Substitutions in an antibody Fv against a Comamonadaceae excisionase

Target, excisionase from Comamonadaceae (possibly a single domain of it): MKHTETSETRADANVPALGPEWIRAEKYFELTGTPVETVRHYKKQGWWLPGKHIATVANRLHVNIKEADAWISKQAKNSQRA

Starting Fv, with VH and VL each numbered sequentially from its first residue: VH: QVQLVQSGAEVKKPGASVKVSCKASGYTFTNSYISWVRQAPGQGLEWMGVIFNDGDTSYAQKLQGRVTMTTDTSTSTAYMELRSLRSDDTAVYYCARDTYTGASVWGQGTTVTVSS VL: DIQMTQSPSSLSASVGDRVTITCRASEDVDDDLSWYQQKPGKAPKLLIYAADRLDTGVPSRFSGSGSGTDFTLTISSLQPEDFATYYCQQTSGTPTFGQGTKLEIK

Here is the predicted structure of the unmutated complex.
Amino acid sequence: MKHTETSETRADANVPALGPEWIRAEKYFELTGTPVETVRHYKKQGWWLPGKHIATVANRLHVNIKEADAWISKQAKNSQRA
Amino acid sequence: QVQLVQSGAEVKKPGASVKVSCKASGYTFTNSYISWVRQAPGQGLEWMGVIFNDGDTSYAQKLQGRVTMTTDTSTSTAYMELRSLRSDDTAVYYCARDTYTGASVWGQGTTVTVSS
Amino acid sequence: DIQMTQSPSSLSASVGDRVTITCRASEDVDDDLSWYQQKPGKAPKLLIYAADRLDTGVPSRFSGSGSGTDFTLTISSLQPEDFATYYCQQTSGTPTFGQGTKLEIK
């Protein structure tokens, strides 16, 4: 059986956090080739939503990699029918 | 319980420096940024700058060259140092935990009085 | 820097009134706009982020709207605890606050 105890270190499970999935848009460009201007375009179009895919924190644009990947995968599937 | 506790009030003379501390608890220190905001008596809020979780900083243009923000991750403490103090630097100085939802957790404020 | 201008600078209102405070940015800030409430001697309290999203625990009588350059904070039915100074802040560029709107009891 488990002897798992909820650690006091789980205190930030109940608050917003900039965990490893949130990276700066410049880093997202380095990793994926997606230009920062494309990320800004997706934000402007309302395709990437604040607090889900994207966030601006202190003049720095951030991308949630996991949510961005999910959105891109959905676009690829949708285009297959055309 | 996410909490930021700041160092106590300071009285300084013009030309001196002040260093305010901001001790964080209740969360993983490196999963947010720390922003600093000040408020002169009877005035509005003025953003001073931010220290990012990688140690990079961004400062308000009017304070560039006079302000340094640092952290000590081993003690979960952020610091703001303002140099070459002037009487118009008299204010309450706040630290705040900054994330993708904005600054939802603030320190209690540190009063800095600059007078001759 | 992006300048944020709030209107009005102060206003008087009665409990139960509907209150609207506006904030105008000198250039497009998309939805990177937050609203804060501050009572005397206290740190600011976040009310709204991303223009229209309520922070946890904020009463539903508060609402935000707008995008681009024109933003509004609305309190649908004032309560005694709502008399405070309100600030908008943009974070699209170097963060800047509006000058504040003092809401006083009539």

All structures and binding effects described here came from computation, and none was measured.

Candidate 1. The sequence containing VH D54W and VH S58D was predicted to bind the target more tightly than the starting design. In CDR-H2, VH D54 had formed a salt bridge with target R24, and the tryptophan packed against that arginine instead. VH S58 had made no lasting contact, whereas the aspartate formed a salt bridge with target R60. VH T99 also gained packing on target L18. Arginine can pair with a carboxylate or lie against an aromatic ring, so both new side chains plausibly suited these strand residues, although their contributions could not be separated. Both substitutions were kept, and this candidate became the reference.

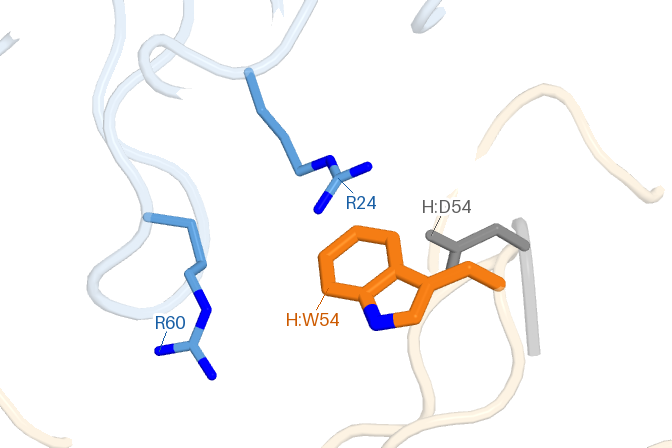
VH D54W with target R24 and R60, showing the old side chain in gray, the new one in orange and the target's residues in blue. Each close-up shows one of several predicted models, with close polar atoms joined by dashes; the discussion ignores those that don't recur across predictions.

Candidate 2. In complex with the target, the VH T99D variant was modelled as roughly affinity-neutral. The threonine in CDR-H3 had packed on target P16 and L18, while the aspartate only grazed target L18 and V57. VH Y100 lost its packing on target P16 and L18, and VH V2 came away from target V15. Meanwhile, VH N31 gained packing and a backbone-to-backbone hydrogen bond with target G19. A carboxylate is a poor partner for nonpolar side chains, but the new contacts along the same target loop may have offset the losses. The reference was unchanged.

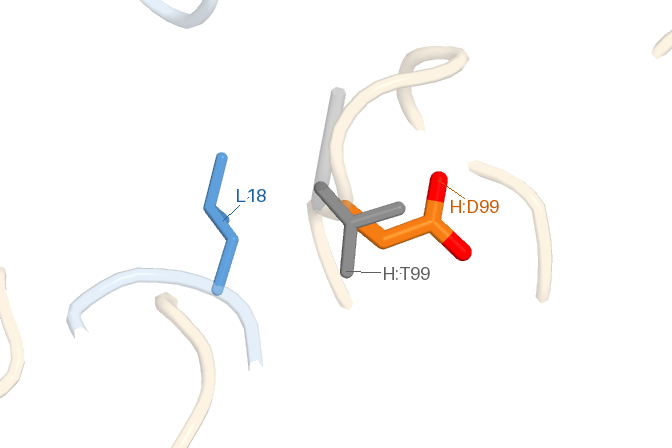
VH T99D near target L18, with the old binder laid onto the new pose.

Candidate 3. Together, VH F52W and VH N53D were predicted to make the Fv bind the target worse than the reference. In CDR-H2, VH F52 had packed on target R60, and the larger tryptophan reached target V57, A58, R60 and H62. VH N53 had brushed target L18, but the aspartate had no consistent partner. The pose shifted, bringing VH N31 against target E21 and VH Y100 against target H62, and forming a backbone hydrogen bond between VL G93 and target N59. However, VH N31 lost its packing on target A17 and its backbone hydrogen bond with target L18, and VH V2 lost target V15. The wider contacts of the tryptophan apparently did not make up for a loosened hold on that loop. Neither substitution was kept.

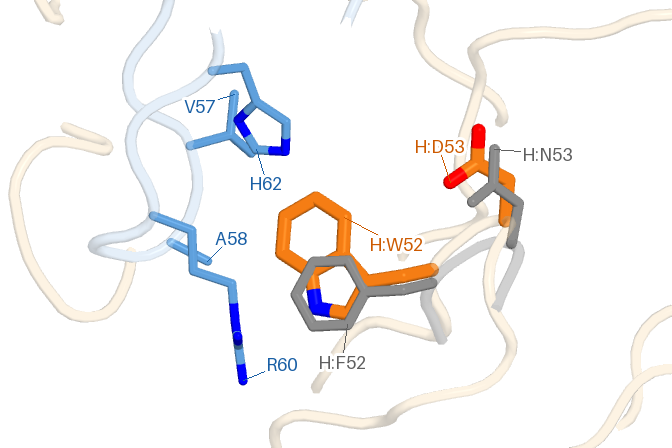
VH F52W and VH N53D with target V57, A58, R60 and H62, the old binder laid onto the new pose.

Candidate 4. The VH F52W variant, with no accompanying change, was computed to be a much weaker binder than the reference. The phenylalanine had rested on target R60, but with tryptophan the complex could not be placed reliably, so no new contacts could be assigned. The substitution was therefore unfavorable even without VH N53D, perhaps because the bulkier indole fitted poorly where the phenyl ring had been. It was discarded.

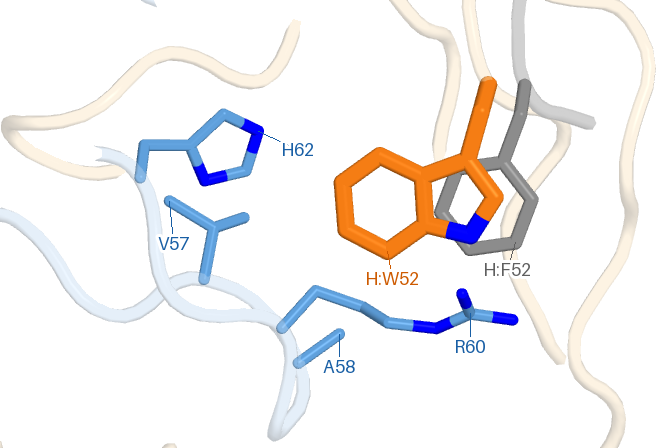
VH F52W with target V57, A58, R60 and H62.

Candidate 5. In the VH T101R variant, the predicted association with the target was weaker than in the reference. This CDR-H3 threonine had packed on target P16, and the arginine found no stable contact. Its neighbors VH T99 and VH Y100 both lost their packing on target L18. A compact side chain with a methyl group seemed better suited to the proline ring than a long, charged one, and the disturbance appeared to spread along the CDR. The threonine stayed.

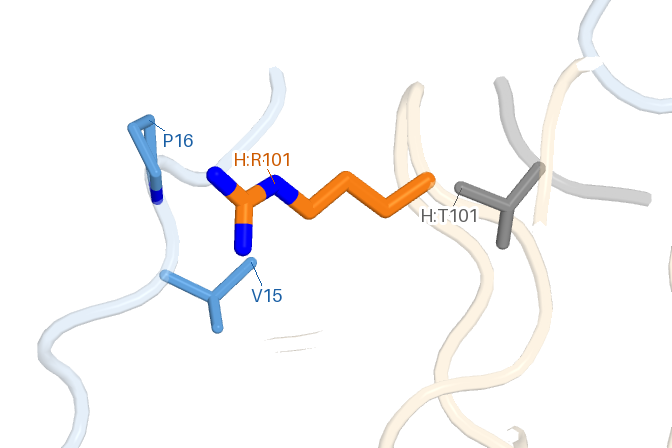
VH T101R with target V15 and P16.

Candidate 6. The pairing of VH A103R with VL R53K was flagged as probably binding far more loosely than the reference. VH A103, in CDR-H3, had no regular contact with the target. VL R53, in CDR-L2, had packed on target P50 and hydrogen-bonded to its backbone. The variant gave no dependable pose. Lysine keeps the charge of arginine but lacks its flat, multiple-donor guanidinium group, and an arginine in place of alanine could have crowded CDR-H3. Either might have been responsible, and neither was carried forward.

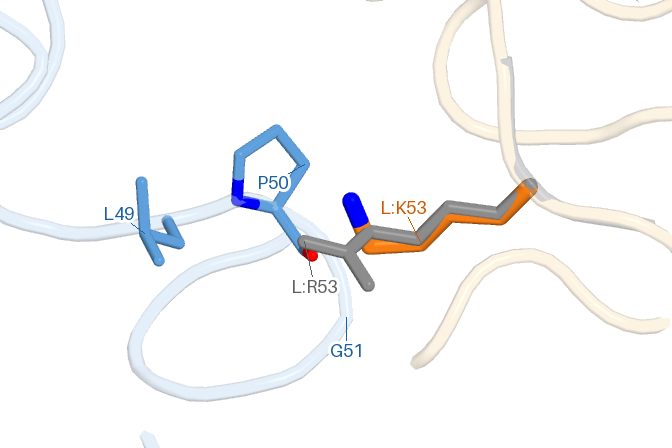
VL R53K with target L49, P50 and G51, the variant laid onto the earlier design's pose.

Candidate 7. The sequence containing VH S32K and VH T99H was expected to bind the target more loosely than the reference. VH S32, in CDR-H1, had lightly touched target L18, and the lysine made no persistent contact. The histidine gave up the threonine's packing on target P16 and L18 and only skimmed target V57. The pose moved, and VH D56 gained a salt bridge with target R60. As in candidate 3, VH V2 lost target V15, while VH N31 lost both target A17 and the backbone hydrogen bond with target L18. This again suggested that the hold on the loop mattered more than a contact added elsewhere, though the effect could not be assigned to either substitution. The reference stood.

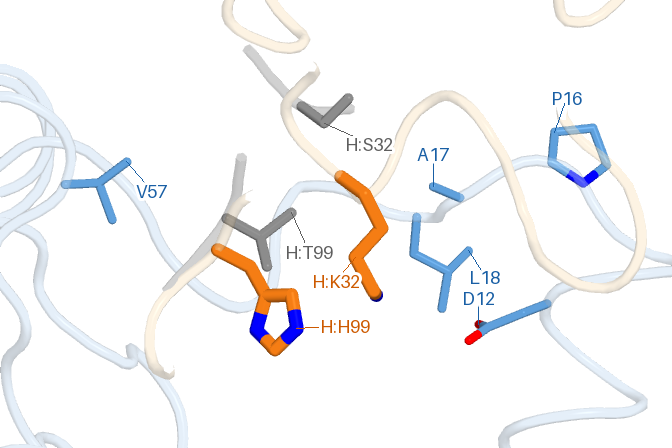
VH T99H and VH S32K with target D12, P16, A17, L18 and V57.

Candidate 8. For the Fv bound to the target, VH D98R combined with VL D30V was predicted to be a strongly affinity-reducing change. VH D98, in CDR-H3, had been in marginal contact with target L18, V57 and A58. VL D30, in CDR-L1, had packed on target K43 and formed a salt bridge with it. No trustworthy pose emerged for the variant. Valine cannot pair with the charge of that helical lysine, and the arginine reversed a charge and added bulk beside nonpolar target residues. Both were plausible costs, but neither was tested alone, and both aspartates were retained.

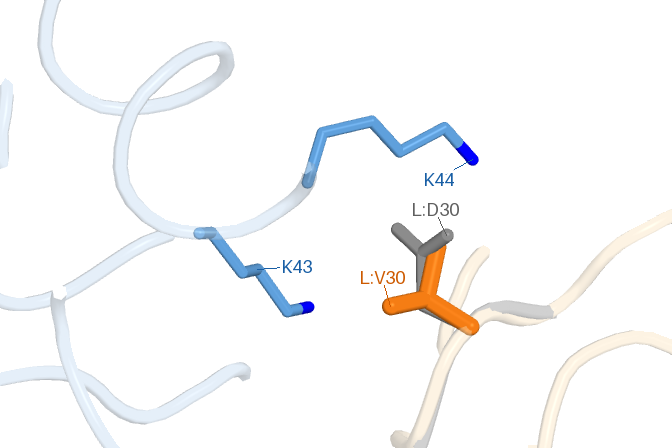
VL D30V with target K43 and K44, the variant laid onto the earlier design's pose.

Candidate 9. By prediction, VH F52A made the Fv bind the target far worse than the reference. Alanine removed the ring that had packed on target R60, and the resulting pose was too uncertain to interpret. Since both enlarging and truncating this side chain had scored poorly, the position seemed to need a fairly close match in size and shape. VH F52 was left in place.

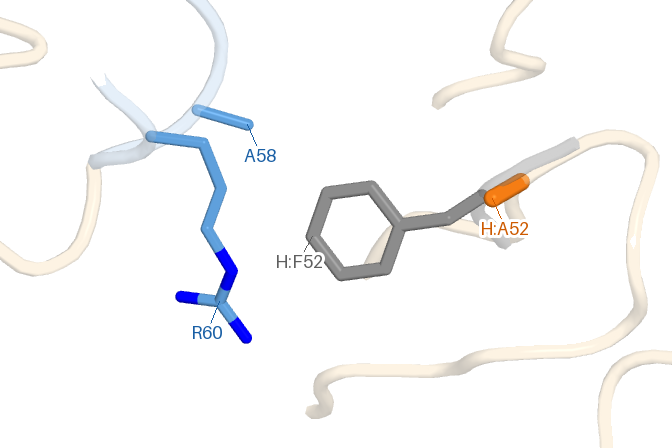
VH F52A with target A58 and R60, the variant laid onto the earlier design's pose.

Candidate 10. The variant with VH F52V and VL G93E was modelled as a far weaker binder than the reference. VH F52 had lain against target R60, and VL G93, in CDR-L3, had just reached target N59. The new complex did not settle into a credible arrangement. Valine is hydrophobic but offers an arginine no aromatic face, while glutamate added charge and restricted the backbone where there had been a glycine. The result was consistent with a preference for phenylalanine at VH 52, but did not isolate it. Both substitutions were dropped.

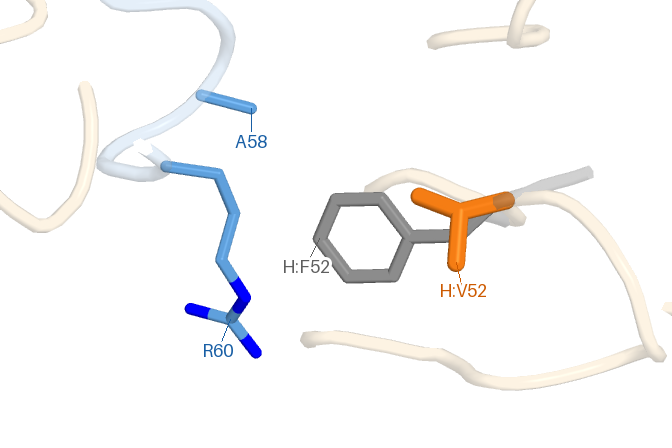
VH F52V with target A58 and R60, the variant laid onto the earlier design's pose.

Candidate 11. In the VH S32M variant, computed binding to the target was much weaker than in the reference. The serine had made only glancing contact with target L18. Methionine can pack well against leucine, yet here the pose became unreliable. The slight original contact did not explain so large a drop. One possibility was that a small residue was needed between VH N31 and VH Y33, both of which engaged the target. The serine was kept.

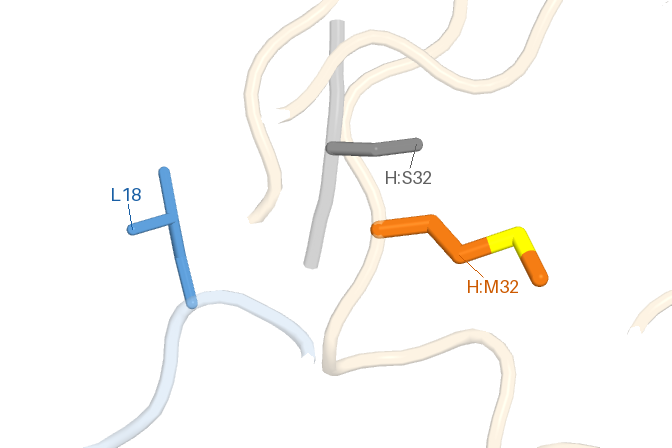
VH S32M with target L18.

Candidate 12. The combination of VH Y33W and VH R97W was flagged as likely to bind much less tightly than the reference. VH Y33, in CDR-H1, had packed on target L18, V57 and H62 and hydrogen-bonded to the histidine. VH R97, in CDR-H3, had donated a hydrogen bond to the backbone of target P16. The variant could not be positioned with confidence. Tryptophan lacks both the tyrosine hydroxyl and the flexible reach of arginine, so the pair may have disrupted these bonds while crowding the interface. Their separate effects remained unknown, and neither was adopted.

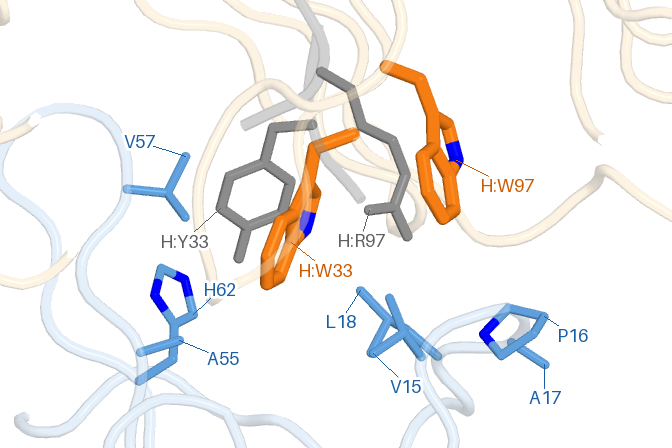
VH Y33W and VH R97W with target V15, P16, A17, L18, A55, V57 and H62.

Candidate 13. The sequence containing VH S32F was predicted to bind the target far more loosely than the reference. A rigid ring replaced the serine at the edge of target L18, and no well-defined pose was obtained. Lysine, methionine and phenylalanine had now each appeared at this position in a poorer candidate, the last two as single substitutions. They differ in chemistry but are all larger than serine, which pointed to limited room. The reference did not change.

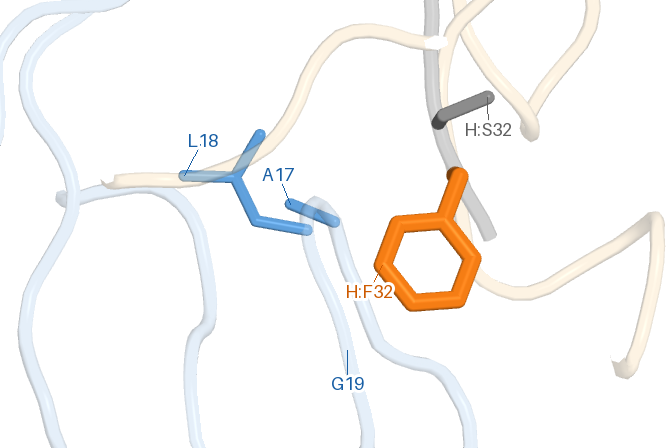
VH S32F with target A17, L18 and G19.

Candidate 14. With the Fv bound to the target, VH G26K was computed to be an affinity-reducing change. This CDR-H1 glycine had only fleeting contact with target D12. Although a lysine could in principle pair with that aspartate, the pose was too doubtful to show any such interaction. The contacts offered little explanation, but glycine may have allowed a backbone conformation that lysine adopts less easily. The substitution was set aside.

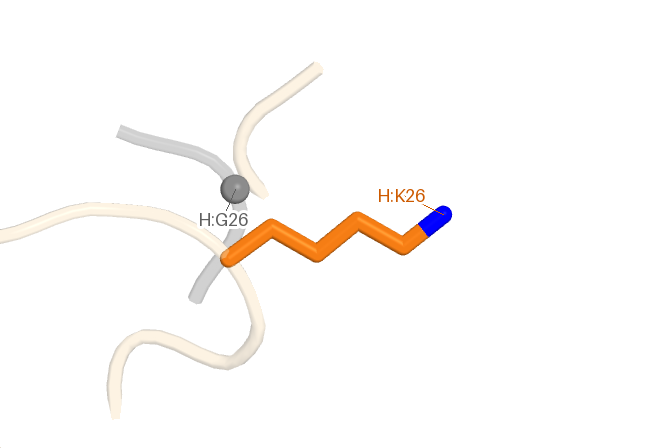
VH G26K, with the variant laid onto the earlier design's pose and no target residue close enough to be drawn.

Candidate 15. In the model, VL D31G made the Fv bind the target far better than the reference. This CDR-L1 aspartate had formed a salt bridge with target K43 in the starting design, but in the reference it packed on target P50. The glycine scarcely reached that proline. VL R53 gained packing on target G51, while VH Y100 lost its packing on target L18. These modest changes did not by themselves explain the size of the gain. Removing a carboxylate from beside a nonpolar ring may have reduced the cost of shedding water, or glycine may have let the CDR settle more comfortably. The substitution was kept, and this candidate became the reference.

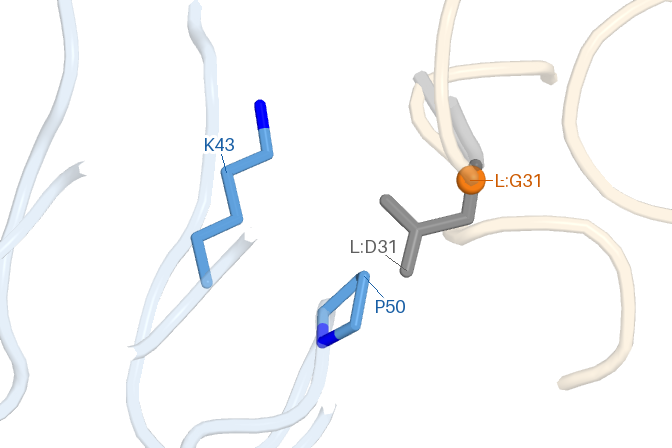
VL D31G with target K43 and P50.

Candidate 16. The VH F52W variant of this new reference was predicted to be a much weaker binder than its parent. The phenylalanine had packed on target R60, and the tryptophan spread over target V57, R60 and H62. VH Y100 gained packing on target H62, and VL T91 and VL S92 gained backbone hydrogen bonds with target A58 and N59, respectively. Against this, VH N31 lost its backbone hydrogen bond with target L18, VH Y33 lost its packing on the same leucine, and VH V2 lost target V15. As in candidate 3, the larger ring appeared to favor contacts around target V57 to H62 at the expense of the loop carrying target L18. It was not carried forward.

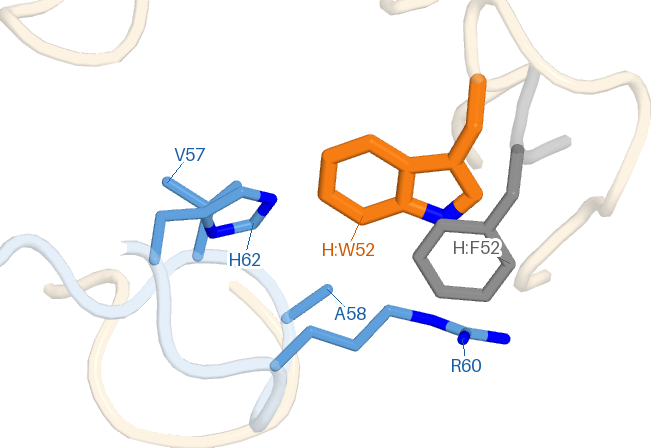
VH F52W with target V57, A58, R60 and H62.

The best design overall was candidate 15, which carried VH D54W, VH S58D and VL D31G. It was predicted to bind far better than the starting design, with moderate confidence in the modelled interface.

Final Fv: VH: QVQLVQSGAEVKKPGASVKVSCKASGYTFTNSYISWVRQAPGQGLEWMGVIFNWGDTDYAQKLQGRVTMTTDTSTSTAYMELRSLRSDDTAVYYCARDTYTGASVWGQGTTVTVSS VL: DIQMTQSPSSLSASVGDRVTITCRASEDVDGDLSWYQQKPGKAPKLLIYAADRLDTGVPSRFSGSGSGTDFTLTISSLQPEDFATYYCQQTSGTPTFGQGTKLEIK

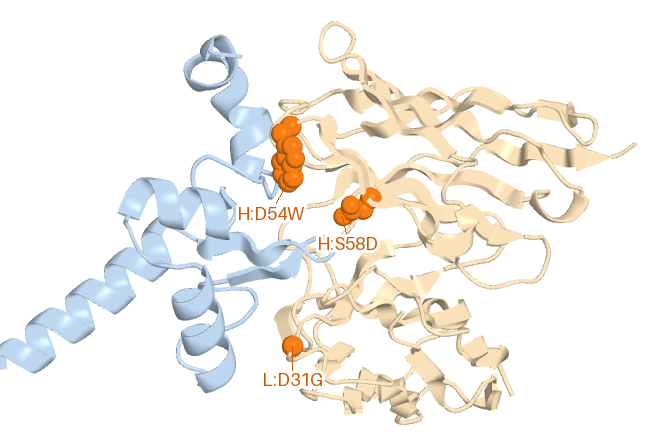
The whole final complex, with the target in pale blue, the Fv in pale orange and the side chains that differ from the start as orange spheres.

The predictions favored a binder that held the target loop from V15 to L18 through nonpolar packing and backbone hydrogen bonds. VH N31 bonded to the backbone of target L18 and VH R97 to that of target P16, while VH V2, T99, Y100 and T101 supplied packing. VH Y33 linked target L18 with target V57 and H62 through its ring and hydroxyl. Around the target's arginines, the favored arrangement combined aromatic and acidic side chains, with VH F52 and VH D58 at target R60 and VH W54 at target R24, although the last two were only tested together.

On the light chain, the best model placed the acidic VL D28, D30 and D32 against target K43 and K44, and VL R53 against target P50 and G51. VL T91 hydrogen-bonded to the backbone of target T56 and N59. Beside target P50, glycine was strongly preferred to aspartate at VL 31.

The predictions disfavored tryptophan or alanine in place of VH F52, bulky residues at VH 32, arginine at VH 101 and lysine at VH 26. Aspartate at VH 99 was tolerated without benefit. Every candidate seen to lose the backbone hydrogen bond between VH N31 and target L18 had weaker predicted binding, whatever contacts it gained elsewhere.